Researcher: Which surface of the target does the binder cover? The target is a STAS/SEC14 domain-containing protein from Marinicauda, possibly just one domain of it, and the binder is a 93-residue minibinder.

Target sequence: MSRSLEIDDGIILSRRVGSVDWEEAMESFSLYSAMVEDSGARKLLMDMSEAEIHIPAGEARGLAQMFVRSTPDSLSVAAVLPTRETGYRFIQAFQEVVAGEGRTIAVVETEDQARAFLRSSPGDEAEAKNQEKGGPVARFFAGLLGRA

Starting binder: MLEELRRFLRFLRERGLDSRVLDLFERRFERALRSGDAREARQVLKQVLGYAEAFEDMIRRGDGDSSREFRRYFRHFERLLERAEREYDRRRR

Here is the predicted structure of the unmutated complex.
Amino acid sequence: MSRSLEIDDGIILSRRVGSVDWEEAMESFSLYSAMVEDSGARKLLMDMSEAEIHIPAGEARGLAQMFVRSTPDSLSVAAVLPTRETGYRFIQAFQEVVAGEGRTIAVVETEDQARAFLRSSPGDEAEAKNQEKGGPVARFFAGLLGRA
Amino acid sequence: MLEELRRFLRFLRERGLDSRVLDLFERRFERALRSGDAREARQVLKQVLGYAEAFEDMIRRGDGDSSREFRRYFRHFERLLERAEREYDRRRR
């Protein structure tokens, strides 16, 4: 399995190729959190078009709540569905939980649709609200945990 | 902090949460502390809280002692995270 992660025109672009399981998903959330903190970007495109999702739909709530806790309220998300239907139920369940937490999220069929959705989203304007919940916290543990 | 995480993970394991996921949290946290990766350590704590929150209904269906104990552990970890965030803000300002 492979993953690429970059910023393109203010969008965190995450591409997944191959199998995606629990551990890979959890690691991705850490990477998204870091990129948001380092760049200030508030738009995430998860391109799963070439991914194979091996996570049962019943596990979506746990991963969705991890995602919500890892990222700011202002982060807008667009997910591009895999070309294979494996994992569609997981993605739908994940979307429902994340949306239920008040997040802006869409599941679409193409990257162009994802980009169009993200361009219409209010991401950057919510930066001030986000600072109290999950702003630049990545370095904070160097002072606290490094001394434990 | 590692011992406090271990106690919370043990509590969650005893209430039926998936041991494979909980073991992964512990390994990631321990590794982050050993390598001085504070960002990763913080992320593990956030993910533990998210995971526990997702199964809150299941945990609370236990007896009243279990529900109060869960809330105590959960709030304790939330306060640790909040204190850590304030410490970071102070150093930046």

Modeller: It covers a helical face, mainly through its own helices 2 and 3. The target offers hydrophobic W22, M26 and M66, small polar S30, S33 and S70, acidic E27, E37 and D38, and basic R61 and R69. All the structures and binding effects here come from computational prediction, not laboratory measurement.

Researcher: With the starting binder as the parent sequence, is R39M/E85V likely to strengthen binding?

Modeller: No, it is predicted to weaken it. Binder R39, on helix 3, lies against target A34 and forms salt bridges with E37 and D38, whereas methionine only grazes E37. On helix 4, V85 loses the glutamate's contact with target V137, and the binder shifts. Removing a positive charge beside an acidic patch is a plausible cause, though the edits aren't separated.

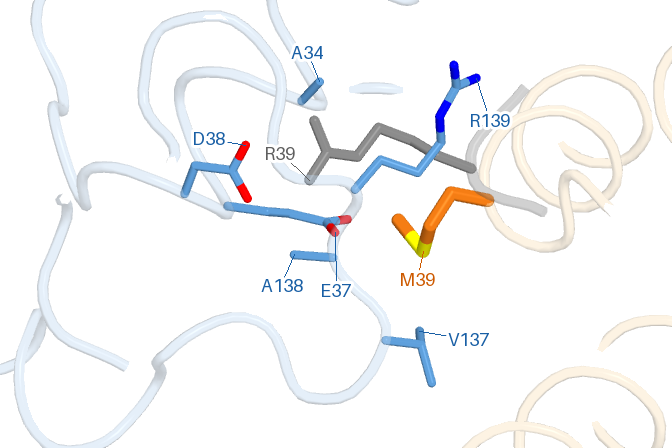
R39M near target A34, E37 and D38, with the old side chain gray, the new one orange and target residues blue. Here and below, any dashes link polar atoms that lie close in one sampled model; only those that persist from model to model count as bonds in the text.

Researcher: Is the A54K/R91M design an improvement over the parent sequence?

Modeller: No, it's a large predicted step backward, with no reliable binding pose. In the parent sequence, helix 3's A54 nestles against target R61 and Q65, and its backbone hydrogen-bonds to R61. A long, positive lysine could crowd that spot and repel the arginine. Binder R91 has no lasting target contact, making A54K the likelier culprit.

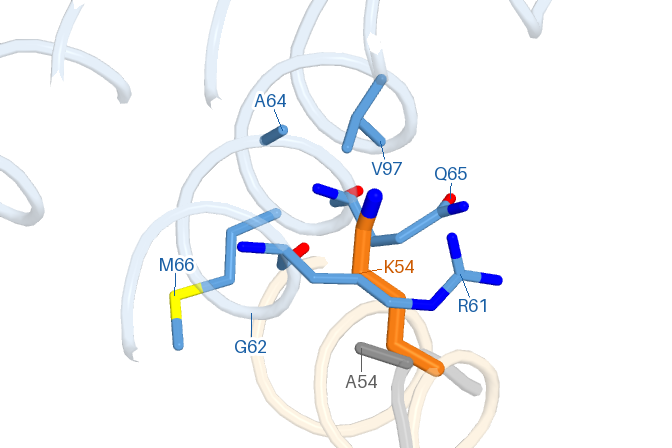
A54K laid onto the earlier pose, near target R61, G62 and Q65.

Researcher: Is L33Y/F55L likely to harm binding?

Modeller: Yes, it's predicted to be harmful. Binder L33, on helix 2, makes no regular target contact, while tyrosine reaches L145 and R147 near the target's C-terminus. On helix 3, F55 brushes target G62, but leucine doesn't, and the binder moves. These contacts don't clearly explain the decline.

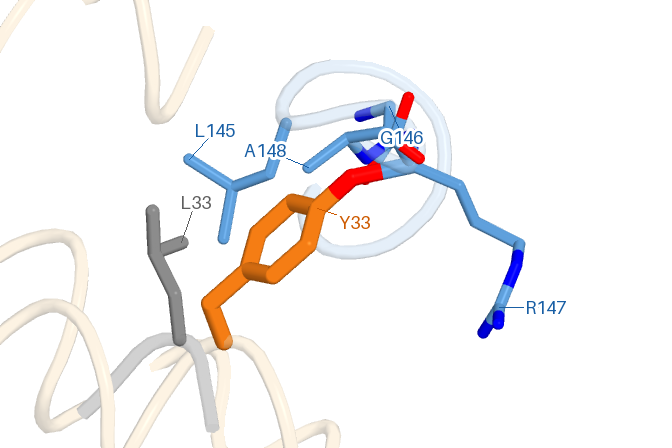
L33Y beside target L145, G146, R147 and A148.

Researcher: Would Q43L/Y51I make the binder better?

Modeller: Probably not; it looks much worse in the prediction. Both sit on helix 3. Leucine still touches target S30 and S33 but cannot make Q43's hydrogen bonds to S33 and S70. I51 keeps the tyrosine's partners, target W22 and M66, with a smaller side chain. Binder Q47 gains a hydrogen bond to target S70 but loses its bond to the M26 backbone, and A54 loses its bond to target R61. Either edit could be responsible.

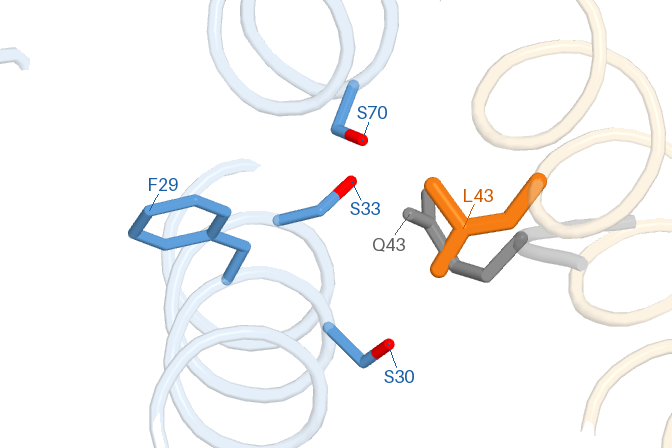
Q43L among target F29, S30, S33 and S70.

Researcher: Assess whether R42Y/A84G damages binding.

Modeller: It does; predicted binding suffers. Helix 3's R42 forms a salt bridge with target E37, whereas tyrosine rests on target V137 and F141. G84 just skims that same region, and glycine may loosen helix 4. The pose changes, suggesting the new hydrophobic contacts are a poor trade for the charge pair.

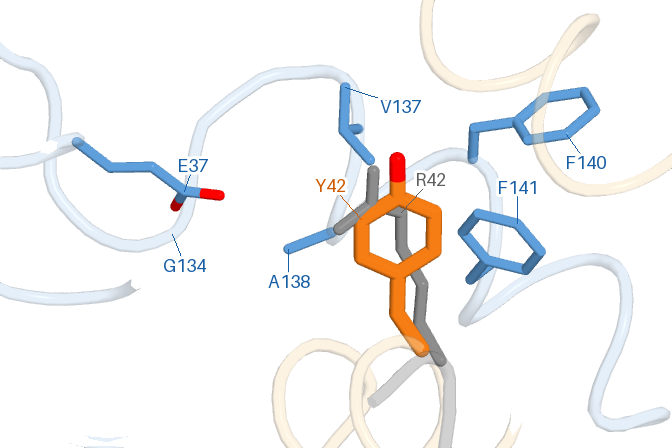
R42Y with target E37, V137 and F141.

Researcher: Is F25Y/R39L likely to strengthen binding?

Modeller: No, it's predicted to weaken it sharply, leaving no dependable pose. Binder F25, on helix 2, lies against target M26 and M66, where an added hydroxyl may lack a polar partner. Leucine at 39 also cannot pair with target E37 and D38. Both edits are suspect.

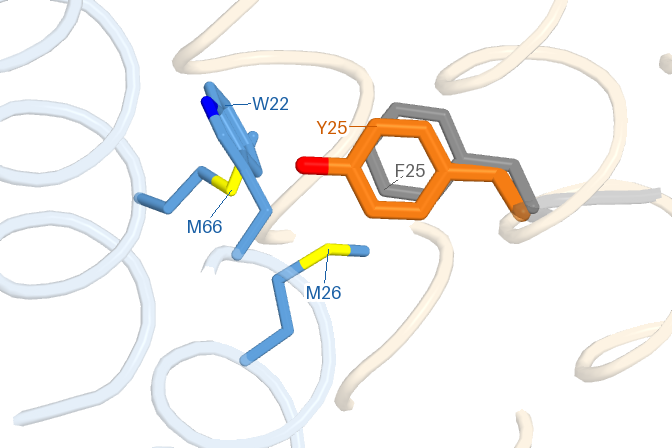
F25Y laid onto the earlier pose, near target W22, M26 and M66.

Researcher: Is L33E/F74I an improvement over the parent sequence?

Modeller: No, it's predicted to be on par, so the parent sequence stays. Neither leucine nor glutamate at binder position 33 holds the target. On helix 4, I74 gives up the phenylalanine's contact with target R69, while the binder shifts and its Y88 gains a hydrogen bond to target E37. F74's contact seems dispensable, or else compensated.

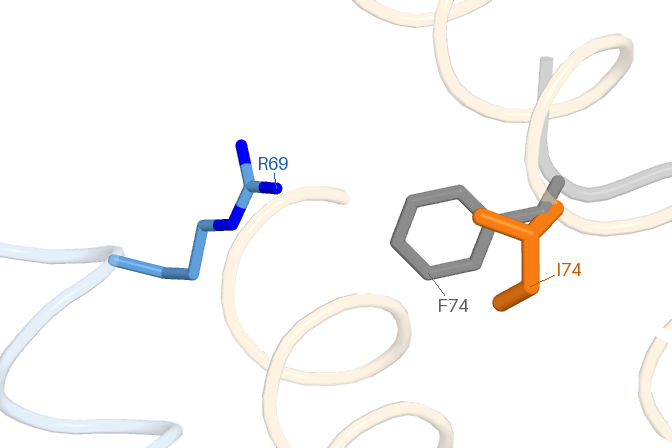
F74I beside target R69.

Researcher: Is F29L/L49K likely to be harmful?

Modeller: Yes, severely so in the prediction, and no convincing pose emerges. Helix 3's L49 leans on target R69, so lysine would put like charges together. Binder F29 has no stable target contact, but shrinking it might disturb how helix 2 sits within the binder.

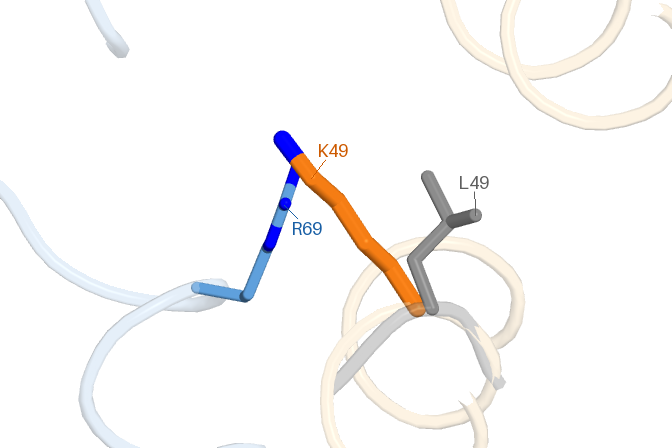
L49K laid onto the earlier pose, beside target R69.

Researcher: Would Q47S/R92E make the binder better?

Modeller: Probably not; its predicted binding is far worse. From helix 3, Q47 hydrogen-bonds to target S30 and the M26 backbone while touching M66. Serine keeps only the M66 contact, and the binder repositions. Position 92 stays off the target either way, so the likely problem is that serine is too short to make those bonds.

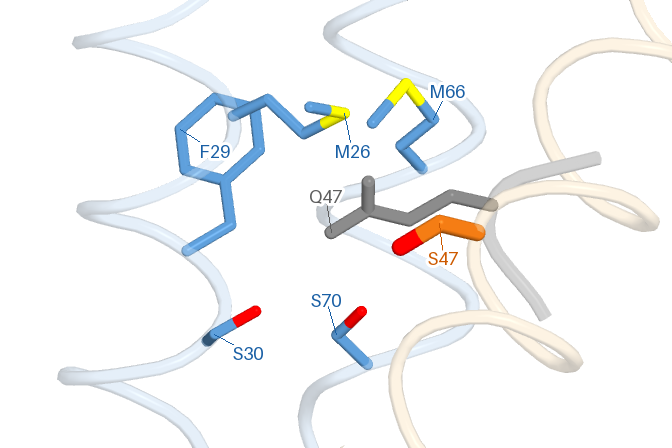
Q47S among target M26, F29, S30, M66 and S70.

Researcher: Assess whether F25Y/A38H damages binding.

Modeller: It does; modelled binding suffers badly. Y25 still lies on target M26 and M66, though the pose moves. Position 38, on the binder's helix 3, has no steady contact before or after. Both designs containing F25Y fare very poorly, which hints that the methionines disfavor its hydroxyl, although that edit never appears alone.

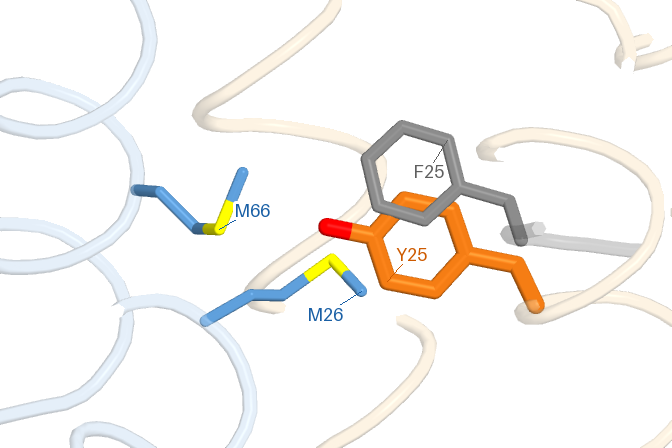
F25Y against target M26 and M66.

Researcher: Is E40A/Q43V likely to strengthen binding?

Modeller: Yes, it's predicted to, and this becomes the parent sequence. On helix 3, alanine drops E40's hydrogen bond to target S30. Valine touches S30 but gives up Q43's bonds to S33 and S70. The binder resettles, bringing its R28 against target M26, K46 against S70 and Y51 against G62, while L49 leaves R69. Smaller side chains may let the helix seat better. Q43's hydrogen bonds appear nonessential, so their loss alone is unlikely to explain Q43L/Y51I.

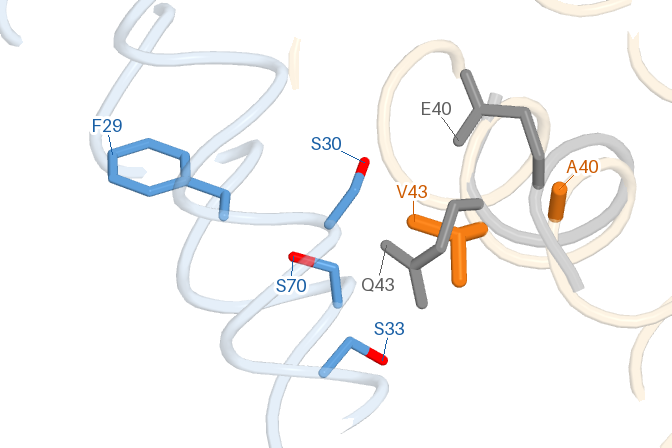
Q43V and E40A near target F29, S30, S33 and S70.

Researcher: Is F25L/R71I an improvement over this parent sequence?

Modeller: No, the prediction puts it level, and it isn't kept. Leucine preserves F25's contacts with target M26 and M66, and position 71, on helix 4, stays clear of the target. Binder L49 regains target R69 as K46 leaves S70. Taken with the tyrosine designs, this suggests position 25 needs a nonpolar side chain, though not necessarily a ring.

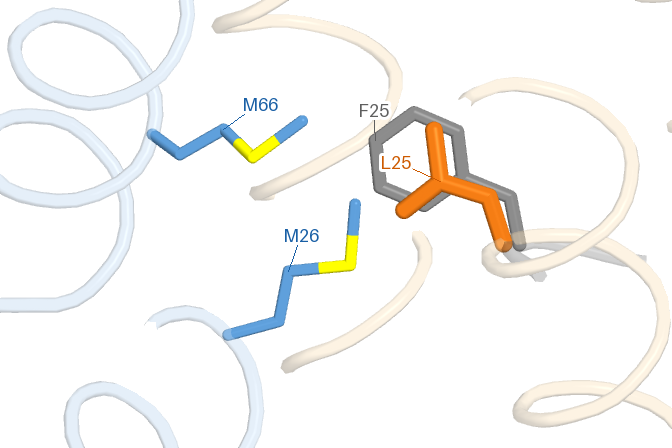
F25L against target M26 and M66.

Researcher: Is A40N/D63G likely to be harmful?

Modeller: No, it's predicted to help, and it becomes the parent sequence. Asparagine restores the hydrogen bond from position 40 to target S30, using a shorter, uncharged side chain than the original glutamate. Position 63, in a binder loop, doesn't engage the target, though glycine might ease the turn. Binder L49 returns to target R69, while K46 leaves S70, Y51 leaves G62 and F74 leaves R69. The binder's R61 also nears the target's R61. The restored bond may explain the gain, but the edits share the credit.

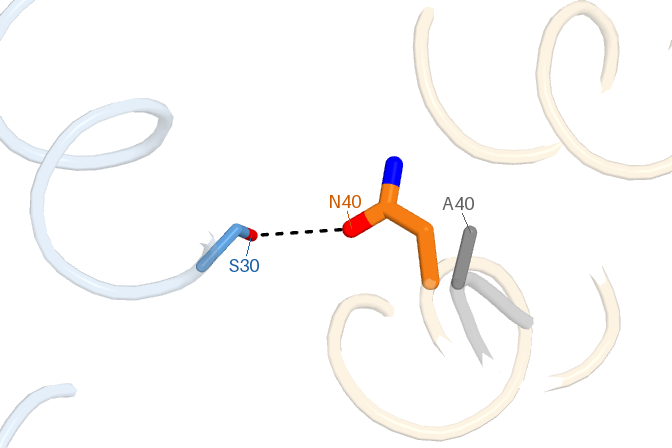
A40N beside target S30.

Researcher: Would E53D/E82A make the binder better?

Modeller: Probably not; the prediction looks worse. On helix 3, aspartate keeps E53's salt bridge with target R69 and adds contact with Q65. Position 82, on helix 4, remains out of contact, while binder Y88 stops resting on target E37. Shorter reach might strain the salt bridge, but the contacts offer no clear explanation.

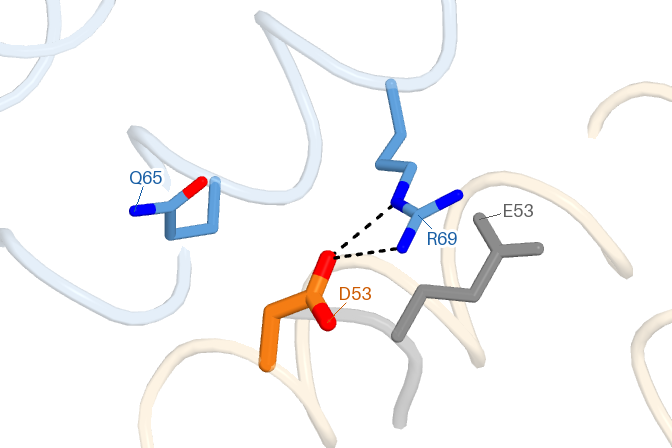
E53D with target Q65 and R69.

Researcher: Assess whether L24M/Y51Q damages binding.

Modeller: It does; predicted binding falls steeply. On helix 2, methionine keeps L24's contact with target M26 and trades E23 for W22. Binder Y51 lies against target W22 and M66, which glutamine hardly reaches. The binder shifts, losing hydrogen bonds from its R28 to the target's M26 backbone and from N40 to S30. Since the isoleucine design also fares very poorly, this hydrophobic patch probably favors a broad aromatic ring.

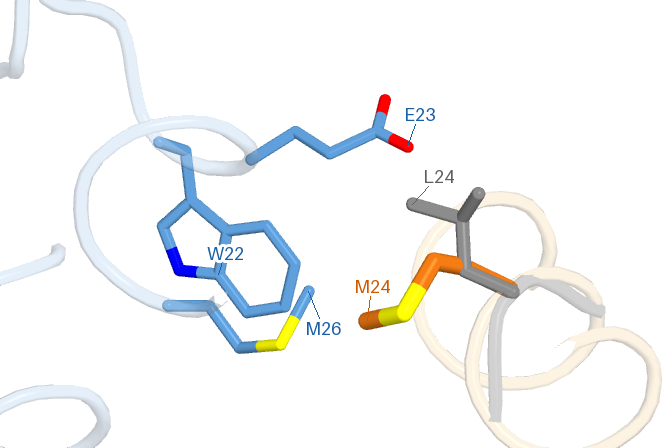
L24M near target W22, E23 and M26, with the old binder laid onto the new pose.

Researcher: Is L24N/R28L likely to strengthen binding?

Modeller: No, it's expected to weaken it. Both positions are on helix 2. Asparagine loses L24's contacts with target E23 and M26. Binder R28 forms a salt bridge with target E27 and hydrogen-bonds to S30 and the M26 backbone, whereas leucine merely touches M26. Binder N40's bond to S30 disappears too. The lost hydrophobic cover and the lost polar links could both matter.

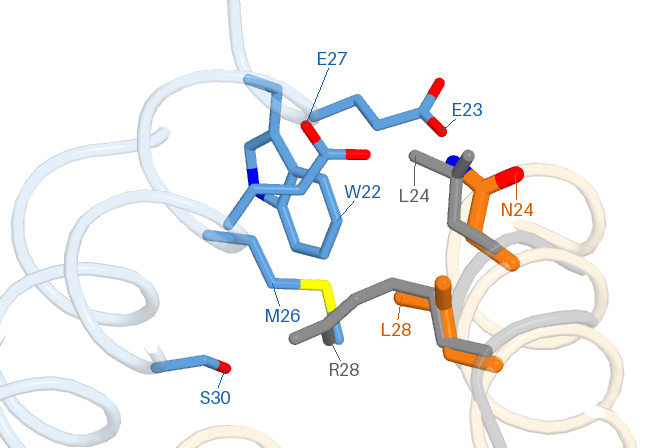
R28L and L24N near target W22, E23, M26, E27 and S30.

Researcher: Which design is best overall, and what does this target want?

Modeller: The best is the A40N/D63G design, which carries E40N/Q43V/D63G relative to the start. It has better predicted binding and a confidently modelled interface.

Final binder: MLEELRRFLRFLRERGLDSRVLDLFERRFERALRSGDARNARVVLKQVLGYAEAFEDMIRRGGGDSSREFRRYFRHFERLLERAEREYDRRRR

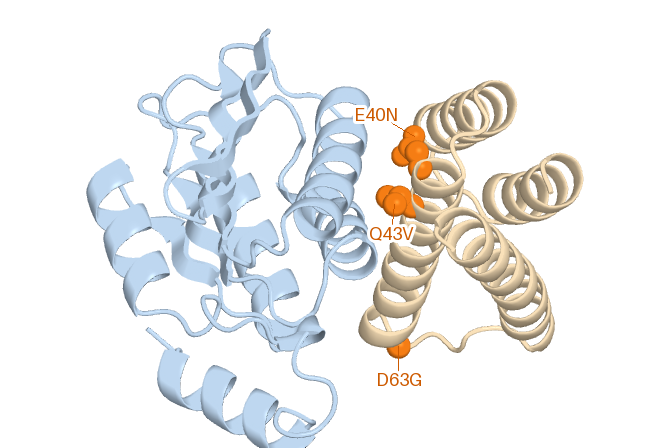
The final complex, with the target pale blue, the binder pale orange and side chains that differ from the start as orange spheres.

Modeller: Because the edits come in pairs, each position's preference is an inference. The predictions favor hydrophobic cover over target W22, M26 and M66, from binder V21, L24, phenylalanine or leucine at 25, and aromatic Y51. Around target S30, they favor compact V43, with N40, Q47 and R28 supplying hydrogen bonds.

Around that center, they favor complementary charges: binder R28 facing target E27, R39 and R42 facing the E37 and D38 patch, and E53 facing R69. Near the target's arginines, they favor keeping binder L49 nonpolar and A54 small.

The predictions argue against lysine at 49 or 54, tyrosine at 25, shrinking Q47 or Y51, and replacing the arginines at 28, 39 or 42 with uncharged side chains. New contacts with the target's C-terminal stretch bring no predicted gain in these designs.